The target is the CobW C-terminal domain of human zinc-regulated GTPase metalloprotein activator 1B.

Target sequence: IVTITFEVPGNAKEEHLNMFIQNLLWEKNVRNKDNHCMEVIRLKGLVSIKDKSQQVIVQGVHELYDLEETPVSWKDDTERTNRLVLLGRNLDKDILKQLFIATV

Starting nanobody, numbered sequentially along the chain: QVQLVESGGGLVQAGGSLRLSCAASGFISSIAVMNWFRRAPGKEREFVAAIKSADDRTFYTDSVQGRFTISRDHAKNTVSLQMNSLRPEDTAVYYCAALVQTPFDVRLYWGQGTRVTVSA

Folding the sequences together gives this model.
């Protein structure tokens, strides 16, 4: 079991963010460099969703996940950065980061 | 499947420049992100730069920001990495990688790498 952390600047498109999470938690179709499916046990994130001013918390445990808008706003004068923490087996940080990049 | 062929590596002195190129072939329509990674001697592979197929938006690791530029030649199906102000710490094997995304499978395809050596 490993913990992977990464940051990606930009604003995620909500539809694409949902697909990212669902591919990992529901479809389990994301493979590492050894062609083994990544098993995400726990997912946490602080993300910026396109067209939302509020910071959004992502939390996932096994196949359940939630996106919760917080009362905290992003500052307009700074670049927004998404931060994710994943706990699981067979995780590949490079692949996970690139897949998240496709959402922003 | 996708095949990737890198070129342009070599020996260069610190402060110099080098341009890497990566030609993609095969089923390239499913490539969502083209990437450059590198592996320095005795270190783990690390992300360098990415360009999205959909809109050409680019991303860089902090240590190369402002010095390296990733770009795409749509007509030739190639991705390039212009490396300026090179430092000895940039010495590594540079790999081109393509993130292929379909509804049923998500994975990276890798080239064989091209060696870049930056001498002091």
């Amino acid at each position: 079991i490993v913990t992977i952390t990464f940051e990606v600047p930009g604003n995620a498109k909500e539809e694409h963010l949902n697909m990212f999470i669902q591919n990992l938690l529901w479809e389990k179709n994301v493979r590492n460099k050894d062609n083994h499916c990544m098993e995400v046990i726990r997912l946490k994130g602080l993300v910026s969703i396109k067209d939302k001013s509020q910071q959004v918390i992502v939390q996932g445990v096994h196949e359940l996940y939630d996106l919760e808008e917080t009362p905290v706003s992003w500052k307009d004068d700074t670049e927004r950065t998404n931060r994710l923490v994943l706990l699981g087996r067979n995780l590949d940080k490079d692949i996970l980061k690139q897949l998240f990049i496709a959402t922003v | 499947q996708v095949q990737l062929v890198e070129s342009g590596g070599g020996l260069v002195q610190a402060g110099g420049s080098l341009r890497l190129s990566c030609a993609a072939s095969g089923f390239i329509s499913s490539i969502a992100v083209m990437n450059w990674f590198r592996r320095a001697p005795g270190k783990e592979r690390e992300f360098v730069a990415a360009i999205k197929s959909a809109d050409d938006r680019t991303f860089y690791t902090d240590s190369v920001q402002g010095r390296f530029t990733i770009s795409r030649d749509h007509a030739k199906n190639t991705v390039s990495l212009q490396m300026n102000s090179l430092r000895p710490e940039d010495t590594a094997v540079y790999y081109c990688a393509a993130l292929v995304q379909t509804p049923f499978d998500v994975r990276l395809y890798w080239g064989q790498g091209t060696r870049v050596t930056v001498s002091a």

Binding has not been measured; every structure and effect described here is a computational prediction.

## Position 107

What does phenylalanine in place of Arg107 do in the nanobody's CDR3? The starting design has no reliable placement on the target, so the arginine's partners are unknown. The mutation is predicted to be deleterious. The mutant cannot be placed either, so no contact explains the loss.

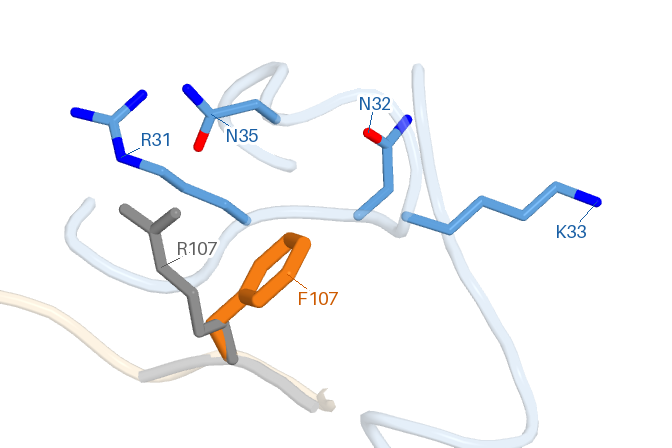
Phenylalanine (orange) in place of Arg107 (gray), with target Arg31, Asn32, Lys33 and Asn35 (blue). In every panel, a dashed line is a polar contact in that particular model; the description keeps to bonds found in a majority of the models.

## Position 104

Does tyrosine in place of Phe104, another CDR3 residue without known partners, change anything? The added hydroxyl is predicted to be neutral, and the docking stays uncertain.

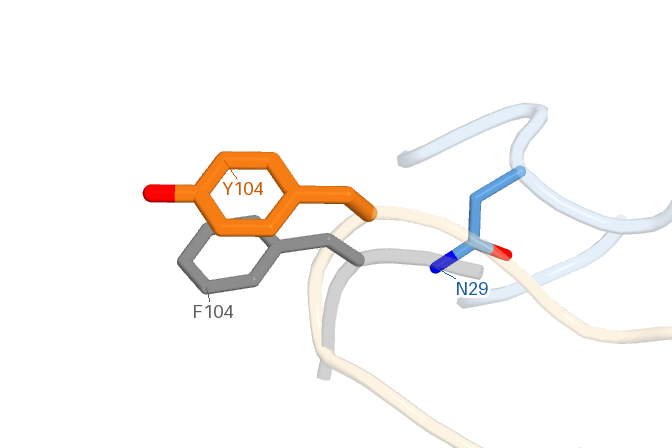
Tyrosine in place of Phe104, with target Asn29.

## Position 28

What about threonine in place of Ile28 in CDR1, whose contacts are also unresolved? There is no predicted gain or loss, and still no dependable complex.

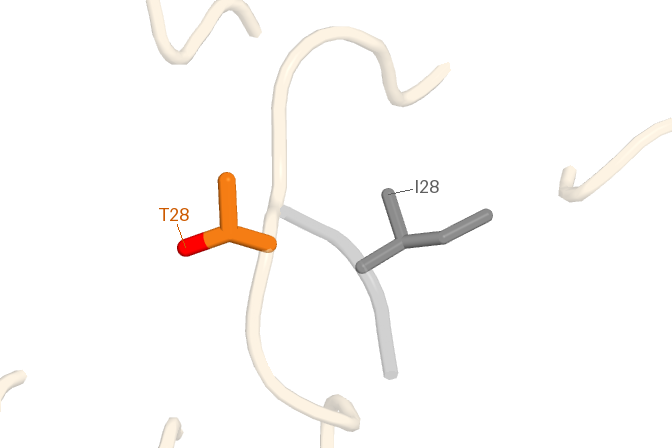
Threonine in place of Ile28, with the old binder overlaid on the new pose and no target residue nearby.

## Position 107 again

How does asparagine in place of Arg107 fare, given no established contacts for the arginine? It is predicted to be harmless, with the placement still unsettled. Perhaps this position tolerates a polar side chain better than an aromatic one.

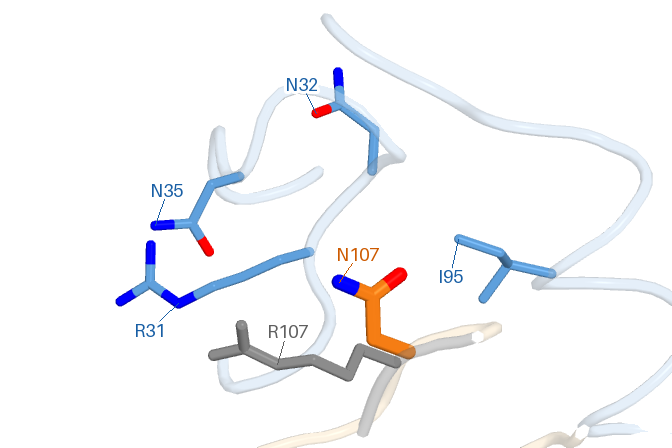
Asparagine in place of Arg107, with target Arg31, Asn32, Asn35 and Ile95.

## Positions 35 and 106

What follows from methionine in place of Asn35 in CDR1, together with tryptophan in place of Val106 in CDR3? Neither original residue has assignable partners. The pair is predicted to diminish binding. Added bulk may be responsible, but the structure remains unreliable and neither mutation can be singled out.

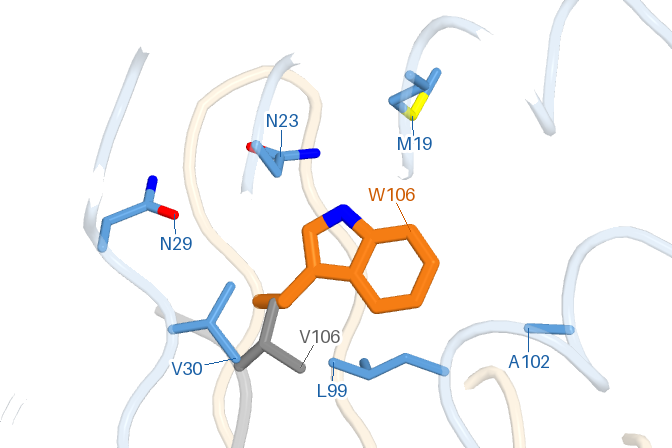
Tryptophan in place of Val106, with target Met19, Asn23, Asn29, Val30, Leu99 and Ala102.

## Position 105

Does the length of an acidic side chain matter, with glutamate in place of Asp105? This CDR3 aspartate has no defined contacts. The mutation is predicted to be neutral, the orientation remains in doubt, and the starting design is still the parent sequence.

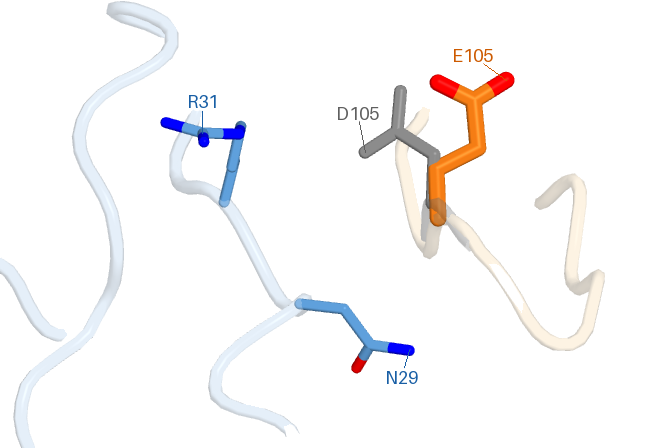
Glutamate in place of Asp105, with target Asn29 and Arg31.

## Positions 105 and 106

What if glutamate in place of Asp105 comes with isoleucine in place of Val106? Again, the old residues' partners are unknown. The result is a predicted gain, and this mutant becomes the parent sequence.

The nanobody now takes a definite position. Its Glu105 forms a salt bridge with target Arg31. Its Ile106 nestles against target Asn23, Asn29, Val30 and Leu99 and makes backbone-to-backbone hydrogen bonds with Asn29 and Arg31. Since glutamate alone is neutral, isoleucine probably makes the difference, by itself or in concert with it. Its extra carbon may fill this partly hydrophobic site better than valine can.

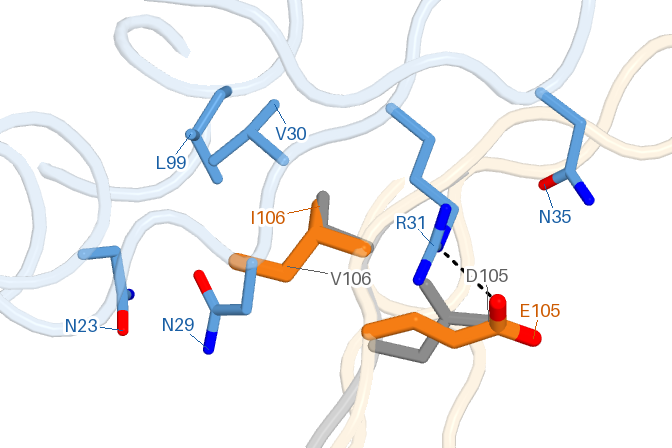
Glutamate in place of Asp105 and isoleucine in place of Val106, with target Asn23, Asn29, Val30, Arg31 and Leu99.

## Position 108

What should we expect from methionine in place of Leu108, a CDR3 residue resting on the target's helical Ile95 and Gln98? It is predicted to boost binding and is carried forward. Methionine keeps both partners, while framework Phe47 takes over from Phe37 against target Gln98. An unbranched, flexible chain may follow the helix surface more closely.

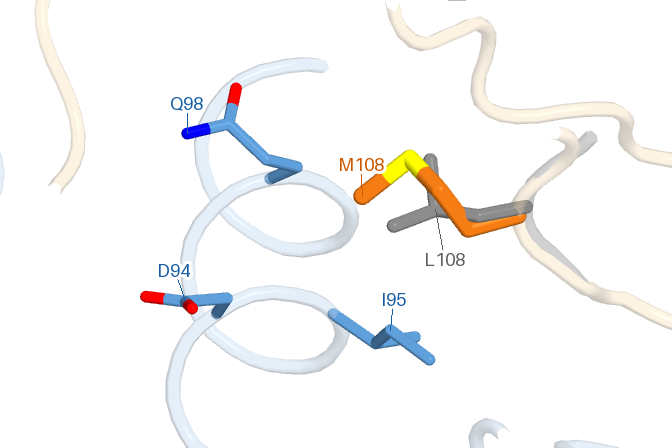
Methionine in place of Leu108, with target Asp94, Ile95 and Gln98.

## Position 99

The nanobody's Leu99, in CDR3, lies against target Gln98 and the target's own Leu99. What happens with glutamine in place of Leu99? The predicted loss is large. The complex is no longer well defined, plausibly because a polar amide is a poor partner for the target's leucine.

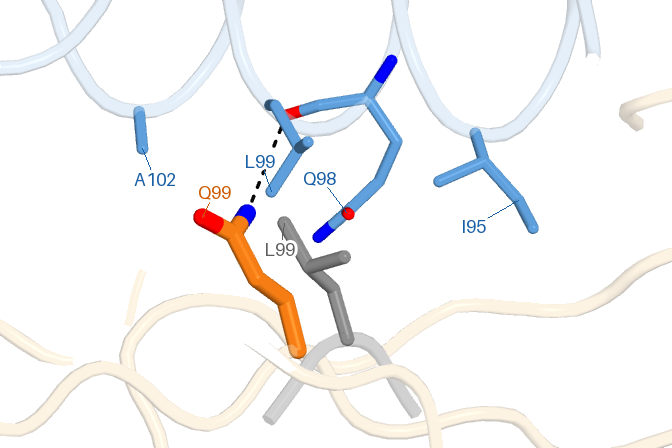
Glutamine in place of Leu99, with target Ile95, Gln98, Leu99 and Ala102.

## Threonine at 35

The nanobody's Asn35 touches target Gln98. How does threonine in place of Asn35 compare? It is predicted to be neutral and is not kept. Threonine adds a hydrogen bond to that glutamine. Binder Val33, Phe37 and Lys52 also gain contacts while Phe47 loses its own, so new contacts need not mean a better design.

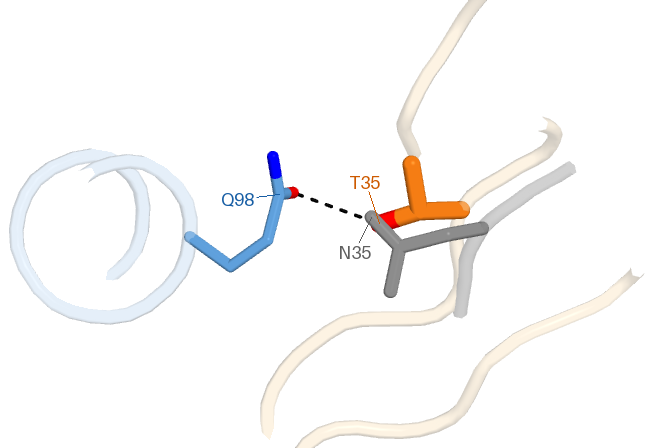
Threonine in place of Asn35, with target Gln98.

## Leucine at 35

And leucine in place of Asn35, against the same target Gln98? This is predicted to be strongly harmful. Leucine still meets the glutamine, and binder Lys52 gains a hydrogen bond to the backbone of target Ile101. However, binder Val33 loses target Ala102, and binder Phe59 loses target Pro9 and Val104. A bulkier, nonpolar residue here may shift the neighboring interface.

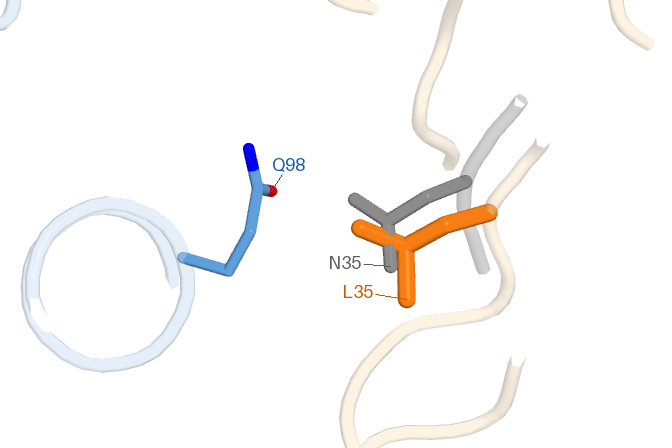
Leucine in place of Asn35, with target Gln98.

## Position 104 again

In the parent sequence, Phe104 only grazes target Asn29. What does proline in place of Phe104 bring? It is predicted to be harmless, but with no gain it is left behind. A backbone hydrogen bond links it to target Asn29, and binder Val33, Lys52 and Arg57 pick up contacts. With tyrosine also neutral earlier, this side chain seems to matter little.

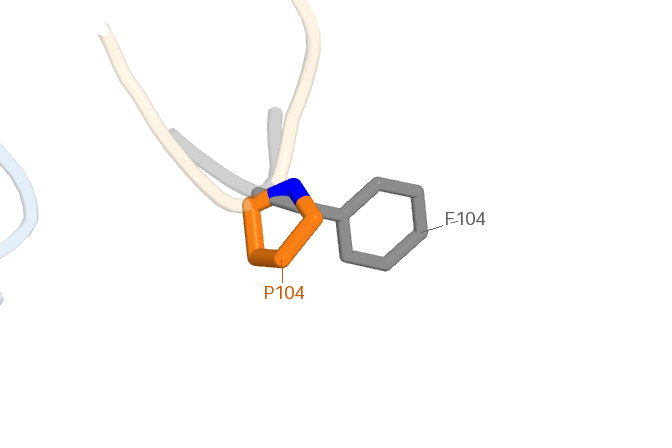
Proline in place of Phe104, with no target residue close enough to draw.

## Serine at 35

Where does serine in place of Asn35, the neighbor of target Gln98, fall? It gives a slight predicted gain and joins the parent sequence. Serine hardly reaches the glutamine, but binder Phe37 now does, and Met108 extends to target Asp94. A small polar residue may let its neighbors settle closer, which would fit threonine being neutral and leucine costly.

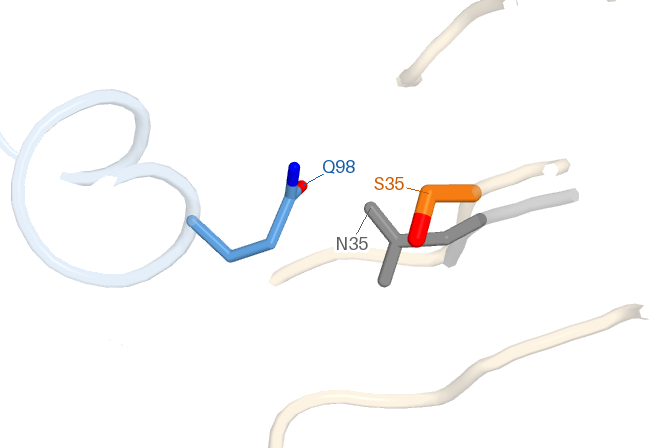
Serine in place of Asn35, with target Gln98.

## Positions 33 and 108

What comes of glycine in place of Val33 plus tyrosine in place of Met108? The CDR1 valine leans on target Ile101 and Ala102, and the methionine on target Asp94, Ile95 and Gln98. Together the mutations are predicted to diminish binding sharply. No trustworthy arrangement survives. Glycine may leave a gap or tyrosine may crowd the helix, but their effects cannot be separated.

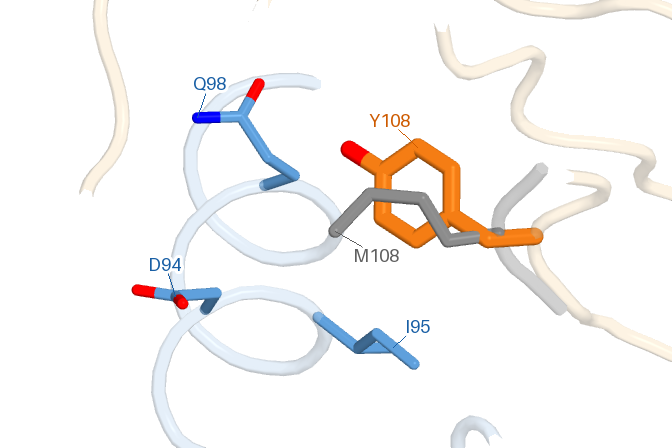
Tyrosine in place of Met108, with target Asp94, Ile95 and Gln98.

## Positions 50 and 105

How about tyrosine in place of Ala50 with glutamine in place of Glu105? The CDR2 alanine lightly brushes target Gln98 and Ile101, and the glutamate pairs with target Arg31. A large predicted loss follows, and the nanobody's position becomes uncertain. The ring may not fit, and uncharged glutamine cannot make a salt bridge; either or both could be responsible.

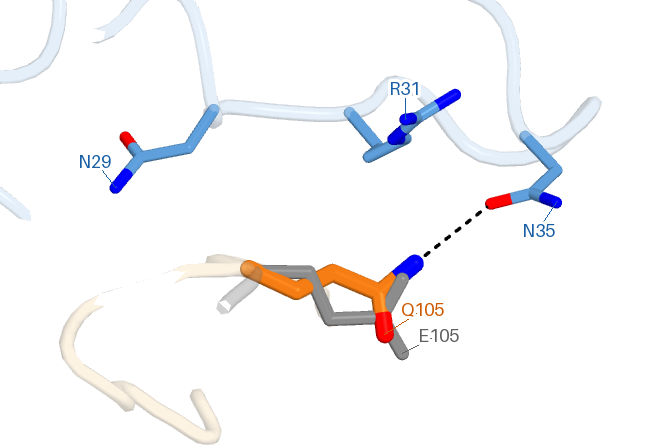
Glutamine in place of Glu105, with target Asn29, Arg31 and Asn35.

## What the target wants

The best design carries Ser35, Glu105, Ile106 and Met108. Its predicted gain over the start is large, though the interface is modelled with only moderate confidence.

Its sequence: QVQLVESGGGLVQAGGSLRLSCAASGFISSIAVMSWFRRAPGKEREFVAAIKSADDRTFYTDSVQGRFTISRDHAKNTVSLQMNSLRPEDTAVYYCAALVQTPFEIRMYWGQGTRVTVSA

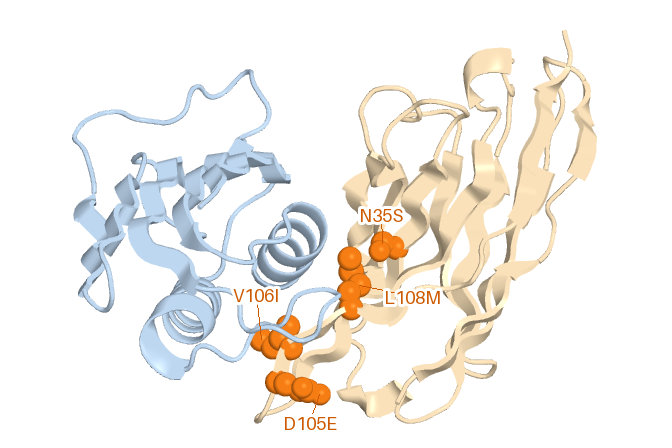
The whole complex, with the target pale blue, the nanobody pale orange and side chains that differ from the start as orange spheres.

The predictions favor a CDR3 that holds both the target's Asn29 to Arg31 loop and its helix around Gln98. At the loop, that means isoleucine at binder position 106, supplying packing and backbone hydrogen bonds, beside a glutamate at 105 that pairs with target Arg31. At the helix, it means hydrophobic leucine at 99 and flexible methionine at 108, with a small polar residue, preferably serine, at CDR1 position 35.

In the model, binder Val33, Phe37, Phe47 and Lys52 cover more of that helix, Phe59 spans target Val8, Pro9, Ile101 and Val104, and Arg107 hydrogen-bonds to target Asn35, although the individual worth of these contacts is unknown. Binder position 104 appears permissive.

The predictions argue against leucine at 35, glutamine at 99 and, at least in the starting design, phenylalanine at 107. Large aromatics at 50, 106 and 108 also deserve caution, though each appears only alongside another mutation.